The starting design is an 88-residue minibinder in which a loop joins two helices, and the model finds no definite place for it on its target, the probable molybdenum cofactor guanylyltransferase of Methanothermobacter thermautotrophicus. All structures and binding changes described here are computed, not measured in the laboratory.

Target sequence: MSELDSVAVLCGGRGRRMGSDKGLLLMDDRPFIEIITAKLLGHFSDVLVVLRDTDQAGTYRGILDDRVRILTDELPGAGPLGGIYTALGNISGDAALFLPCDAPLVTDEFLVNMKECFRRLGDSCDAIVPWGDDGPEPLHAVYSARVRGTVEALLSKNKRRVGTLIESINSCRIAAIRLDPTLQSFRNFNRPEDLRI

Starting design: NKNKNYSPKQKKIRKILERIKKFLVKAVNWMRAQPNMPKDLERRIIYLLKFIRSLLEKDVIDVKDAKKVVKEAKKIAKEYRKVKKAKQ

Each mutant is compared with its parent, the best design so far. Swaps always refer to binder residues.

## Lysine at position 43

For p.Arg43Lys, predicted binding is unchanged relative to the parent. The swap keeps a positive charge on helix 2, and neither version docks convincingly.

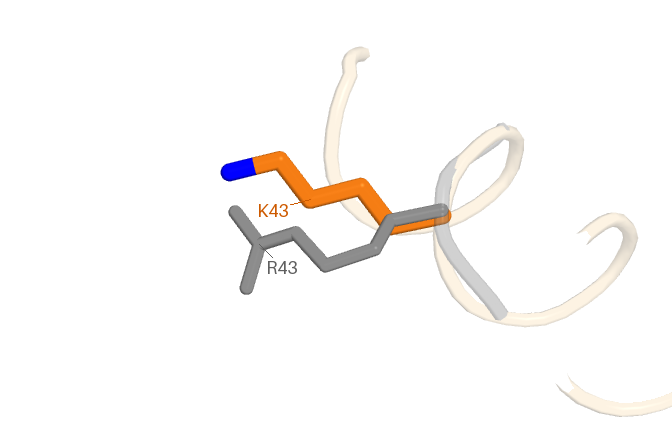
The p.Arg43Lys site, with the parent overlaid on the mutant's pose: the old side chain is gray, the new one orange, and target residues, otherwise blue, are too distant to draw. In every panel, a dashed line is a polar contact in that particular model; the discussion ignores those that don't recur across predictions.

## Arginine at position 21

After p.Lys21Arg, the binder is expected to bind as poorly as before. Arginine offers more hydrogen-bond donors on helix 1, but no dependable interface emerges.

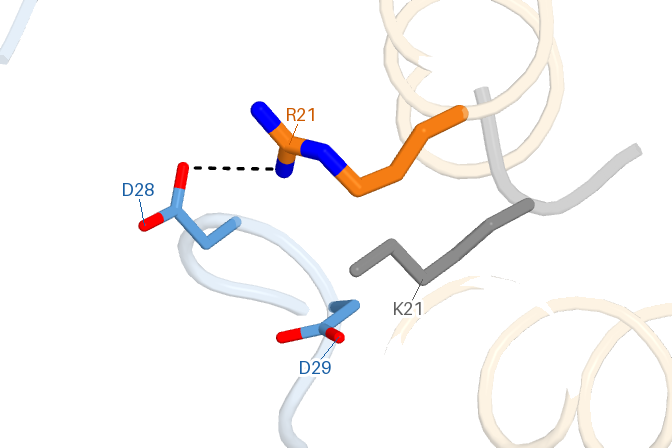
The p.Lys21Arg swap with target Asp28 and Asp29.

## Tyrosine at position 49

The p.Leu49Tyr swap can be read as neutral for predicted binding. A larger, aromatic side chain on helix 2 leaves the binder's placement unresolved.

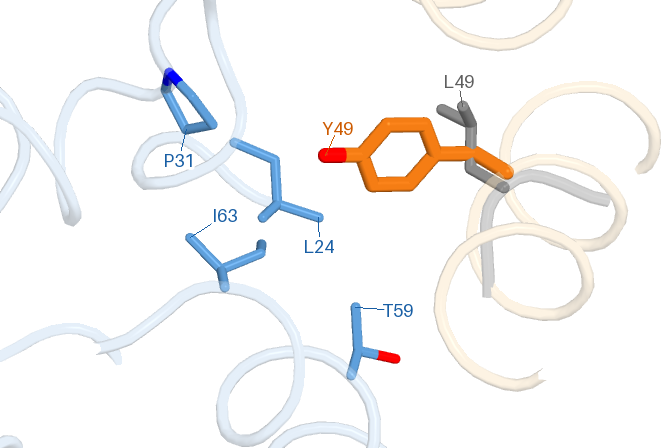
The p.Leu49Tyr swap, parent overlaid, with target Leu24, Pro31, Thr59 and Ile63.

## Glutamine at position 53

The p.Arg53Gln mutant looks neither better nor worse than the parent in the model. Helix 2 loses a charge while staying polar here, and there are no reliable contacts to compare.

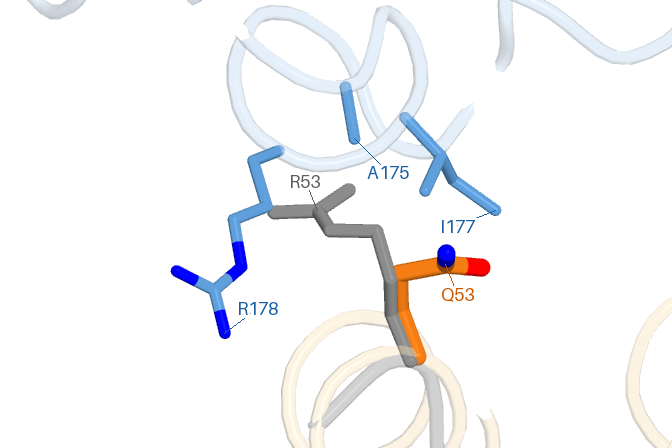
The p.Arg53Gln swap, parent overlaid, with target Ala175, Ile177 and Arg178.

## Positions 21, 28, 43 and 46

For p.Lys21Tyr + p.Val28Leu + p.Arg43His + p.Ile46Leu, computed binding remains as poor as the parent's. Two basic side chains give way to rings and two aliphatic ones change shape, without settling the binder. A neutral result for the group does not show that each swap is neutral alone.

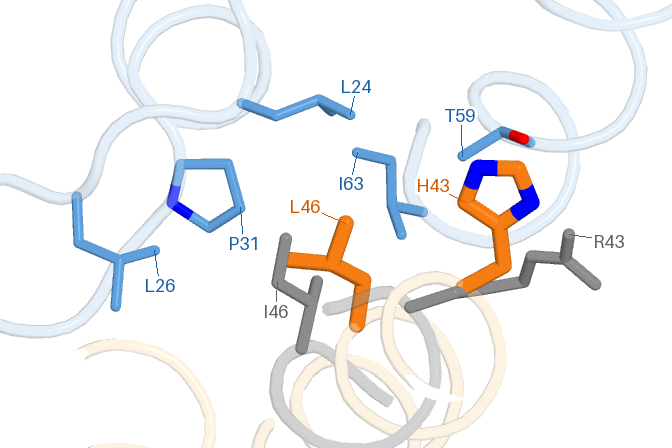
The p.Ile46Leu and p.Arg43His swaps with target Leu24, Leu26, Pro31, Thr59 and Ile63.

## Asparagine at position 21

After p.Lys21Asn, the binder is predicted to fare as before. A short, neutral amide on helix 1 does no more than arginine to establish a binding mode.

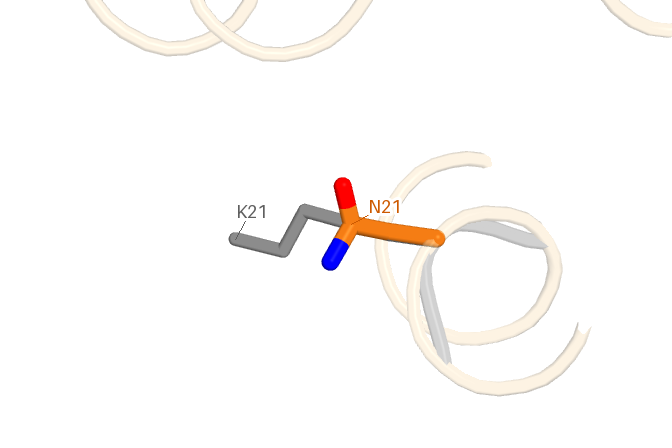
The p.Lys21Asn swap, parent overlaid, with no target residue near enough to draw.

## Asparagine at position 50

The p.Lys50Asn swap counts as neutral for modelled binding. Shortening this helix 2 side chain and removing its charge leaves the docking just as uncertain.

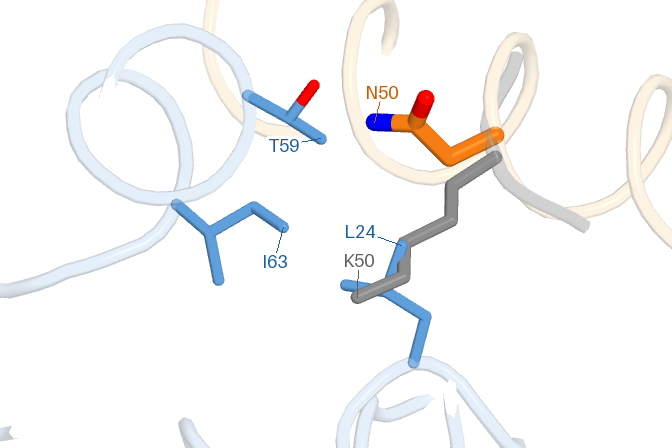
The p.Lys50Asn swap, parent overlaid, with target Leu24, Thr59 and Ile63.

## Positions 32, 37, 42 and 50

The p.Arg32Trp + p.Met37Tyr + p.Glu42Leu + p.Lys50Tyr mutant looks level with the parent in predicted binding. It adds aromatic or aliphatic surface to both helices and the loop. Such surface generally helps when it meets a complementary patch, and no convincing fit appears here.

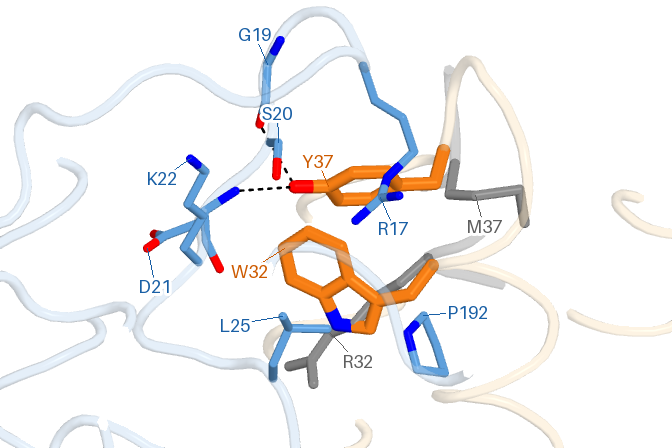
The p.Arg32Trp and p.Met37Tyr swaps with target residues including Arg17, Ser20, Leu25 and Pro192.

## Asparagine at position 43

For p.Arg43Asn, the binding prediction is unchanged. Removing this helix 2 charge, like retaining it with lysine, leaves the binder without a defined site.

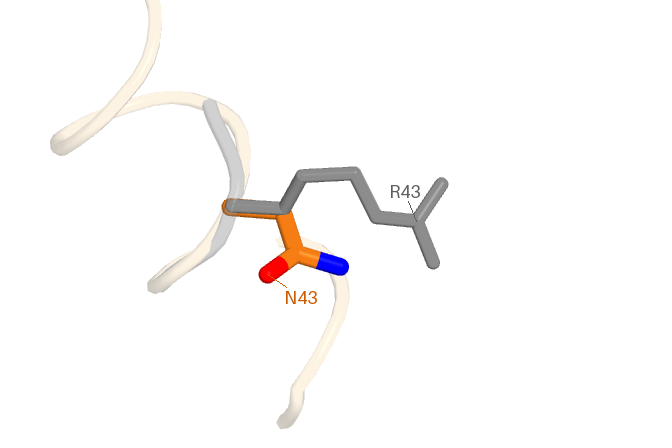
The p.Arg43Asn swap, parent overlaid, with no target residue within drawing range.

## Arginine at position 49

After p.Leu49Arg, binding is expected to stay poor. A hydrophobic side chain on helix 2 becomes long and cationic, but no charge pairing can be assigned with confidence.

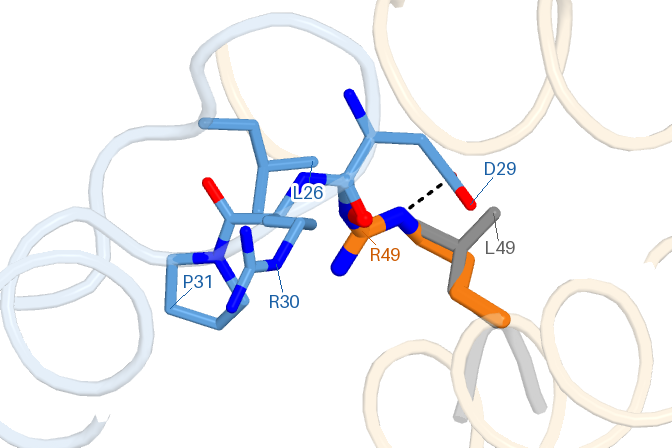
The p.Leu49Arg swap with target Leu26, Asp29, Arg30 and Pro31.

## Positions 25, 46, 49 and 53

The combination p.Val25Leu + p.Ile46Tyr + p.Leu49Arg + p.Arg53Tyr amounts to a neutral change in predicted binding. It adds bulk to both helices and shifts a positive charge one turn along helix 2, yet the complex stays ill defined.

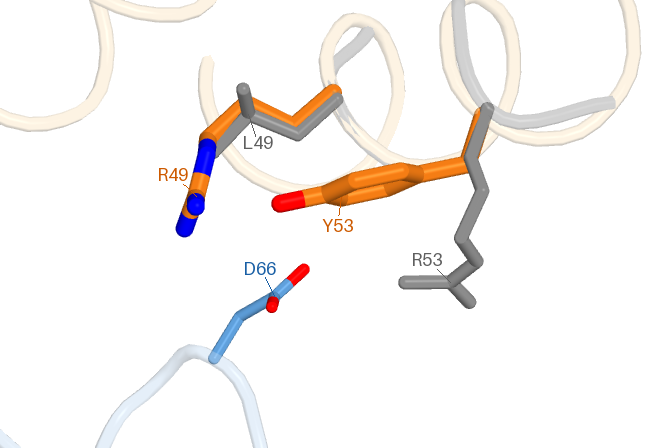
The p.Arg53Tyr and p.Leu49Arg swaps, parent overlaid, with target Asp66.

## Histidine at position 53

The p.Arg53His mutant is modelled as no better and no worse than the parent. Like glutamine at this helix 2 site, the mostly uncharged imidazole yields no trustworthy contacts.

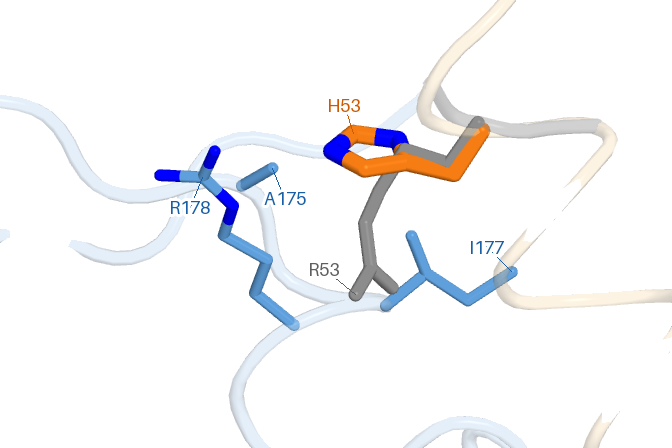
The p.Arg53His swap, parent overlaid, with target Ala175, Ile177 and Arg178.

## Leucine at position 35

For p.Pro35Leu, computed binding is again unchanged. Removing proline should loosen the loop backbone, but the binder remains unplaced, and the starting design is still the parent.

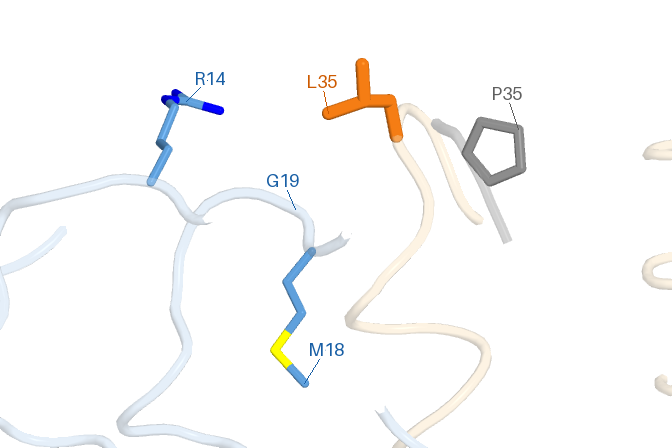
The p.Pro35Leu swap with target Arg14, Met18 and Gly19.

## Leucine at position 46

After p.Ile46Leu, the binder is predicted to bind far more tightly, and this mutant becomes the parent. Whereas Ile46 has no assignable partner, Leu46 on helix 2 rests against Leu24 in a target helix. In this arrangement, binder Lys21 and Arg53 form salt bridges with target Asp29 and Glu34, respectively.

Leucine has the same mass as isoleucine but branches one carbon farther from the backbone, which plausibly suits both the helix and the hydrophobic contact. The same swap brings no gain alongside p.Lys21Tyr + p.Val28Leu + p.Arg43His, so one or more of those companions apparently cancels its benefit.

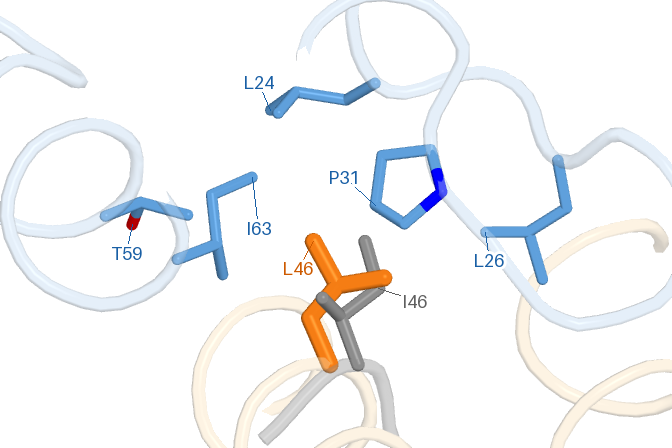
The p.Ile46Leu swap with target Leu24, Leu26, Pro31, Thr59 and Ile63.

## Positions 21, 25, 46 and 53

The set p.Lys21Gln + p.Val25Leu + p.Leu46Met + p.Arg53Leu is a large downgrade in predicted binding and is not kept. In the parent, Lys21 and Arg53 pair with target carboxylates, Val25 lies against target Leu26 and Asp29, and Leu46 meets target Leu24. The mutant no longer docks reliably. Neither glutamine nor leucine can form a salt bridge, which offers one explanation, although altered packing at 25 or 46 could matter as much.

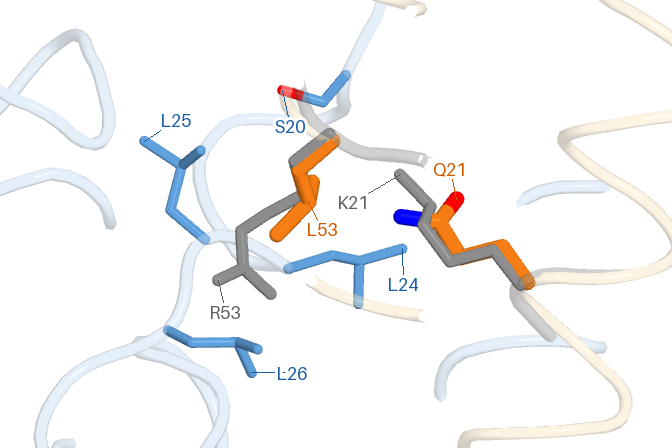
The p.Arg53Leu and p.Lys21Gln swaps, parent overlaid, with target Ser20, Leu24, Leu25 and Leu26.

## Positions 29, 32, 43 and 46

The p.Asn29Trp + p.Arg32Tyr + p.Arg43Lys + p.Leu46Met mutant looks like a far worse binder in the model, so the parent stands. Before the swaps, binder Asn29 grazes target Leu26 and Pro192, Arg32 contacts target Leu24 and Leu25, and Arg43 leans on target Thr59. Afterwards, no credible interface remains. The new rings may crowd helix 1 against the target. Both severe losses also share p.Leu46Met, which casts suspicion on methionine without isolating its effect.

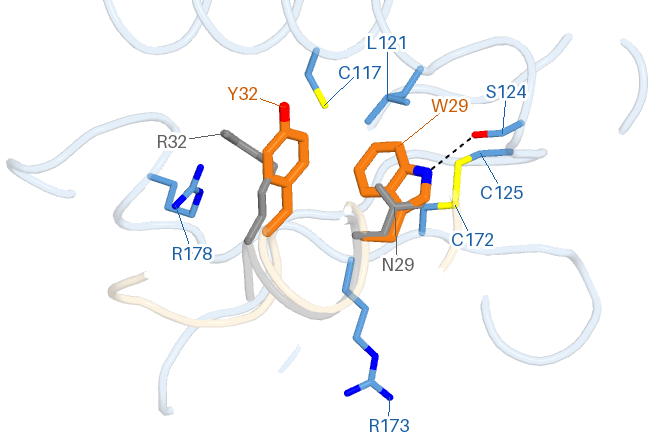
The p.Arg32Tyr and p.Asn29Trp swaps, parent overlaid, with target residues including Cys117, Leu121, Cys172 and Arg173.

## Glutamine at position 32

For p.Arg32Gln, predicted binding is improved relative to the parent, and the swap is carried forward. On helix 1, Arg32 simply lies against target Leu24 and Leu25. Gln32 keeps the Leu25 contact, hydrogen-bonds to the backbone of target Leu24, and engages target Ser20 through packing and a backbone hydrogen bond. The shorter amide seems better matched to this stretch of accessible main chain. Elsewhere, binder Asn29 settles onto target Pro192, while binder Lys50 loses its hydrogen bond to the backbone of target Gly62.

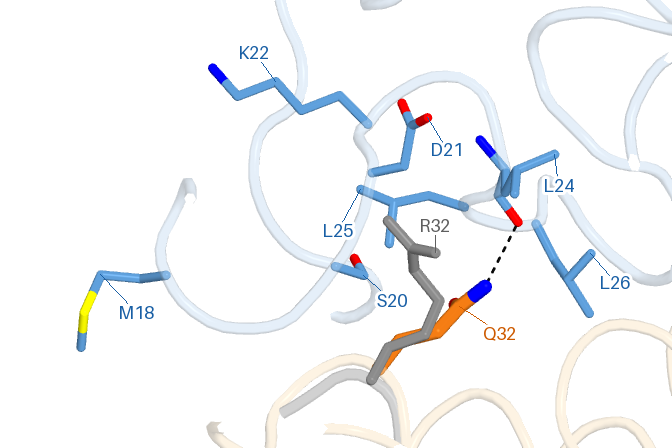
The p.Arg32Gln swap with target residues including Ser20, Leu24, Leu25 and Leu26.

## Positions 35, 37, 43 and 49

After p.Pro35Gly + p.Met37Pro + p.Arg43Lys + p.Leu49Ile, the binder is expected to bind slightly more tightly, and all four swaps are retained. In the loop, Gly35 brushes target Met18, where Pro35 has no lasting contact. Pro37 keeps the faint touch of Met37 on target Gly19 but not on Ser20.

On helix 2, Lys43 still rests on target Thr59 but lacks the arginine's hydrogen bond to it. Ile49 sits against target Asp29, whereas Leu49 only skims that residue and target Leu26. Binder Leu46 also gains contact with target Leu26, and binder Tyr47 hydrogen-bonds to the backbone of target Thr59. Helix 2 may therefore seat a little better, although no single swap can take the credit.

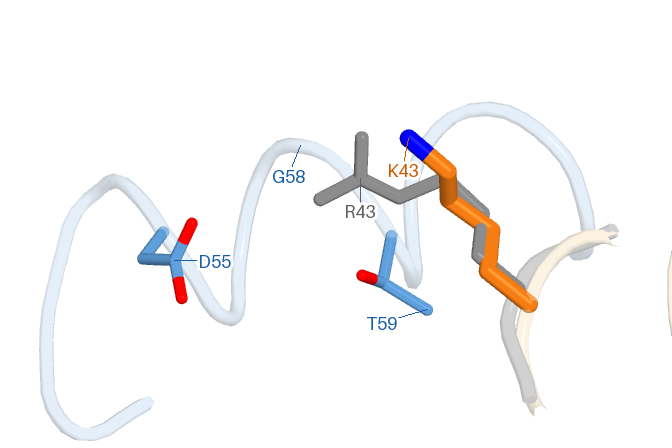
The p.Arg43Lys swap with target Asp55, Gly58 and Thr59.

## What the predictions favor

The best design carries p.Arg32Gln + p.Pro35Gly + p.Met37Pro + p.Arg43Lys + p.Ile46Leu + p.Leu49Ile. Its interface is confidently modelled, and its predicted binding is far better than that of the start.

Final design: NKNKNYSPKQKKIRKILERIKKFLVKAVNWMQAQGNPPKDLEKRILYLIKFIRSLLEKDVIDVKDAKKVVKEAKKIAKEYRKVKKAKQ

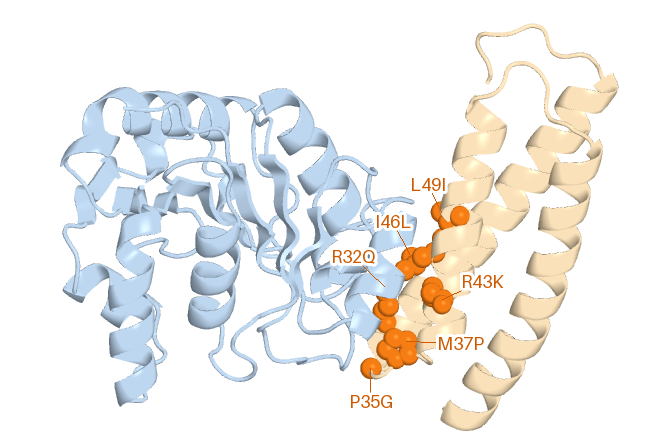
The whole final complex, with the target pale blue, the binder pale orange and side chains that differ from the start as orange spheres.

The predictions most clearly favor leucine at binder position 46, against target Leu24 and Leu26, and glutamine at 32, bonded to the backbone of target Leu24. Each is supported by a single swap. The small hydrophobic side chains of binder Val25 and Val28 also cover target Leu26.

Around this core, the modelled contacts suggest keeping basic residues at 21 and 53 to pair with target Asp29 and Glu34, even though binder Arg53 lies near the like charge of target Arg30. Binder Tyr47 and Lys50 combine packing with backbone hydrogen bonds along the target helix from Gly58 to Ile63, roles suited to long side chains with polar tips.

The predictions disfavor isoleucine at 46. They also argue against methionine there, bulky aromatics at 29 and 32, and uncharged residues at 21 and 53, although these cautions rest only on swaps made in combination.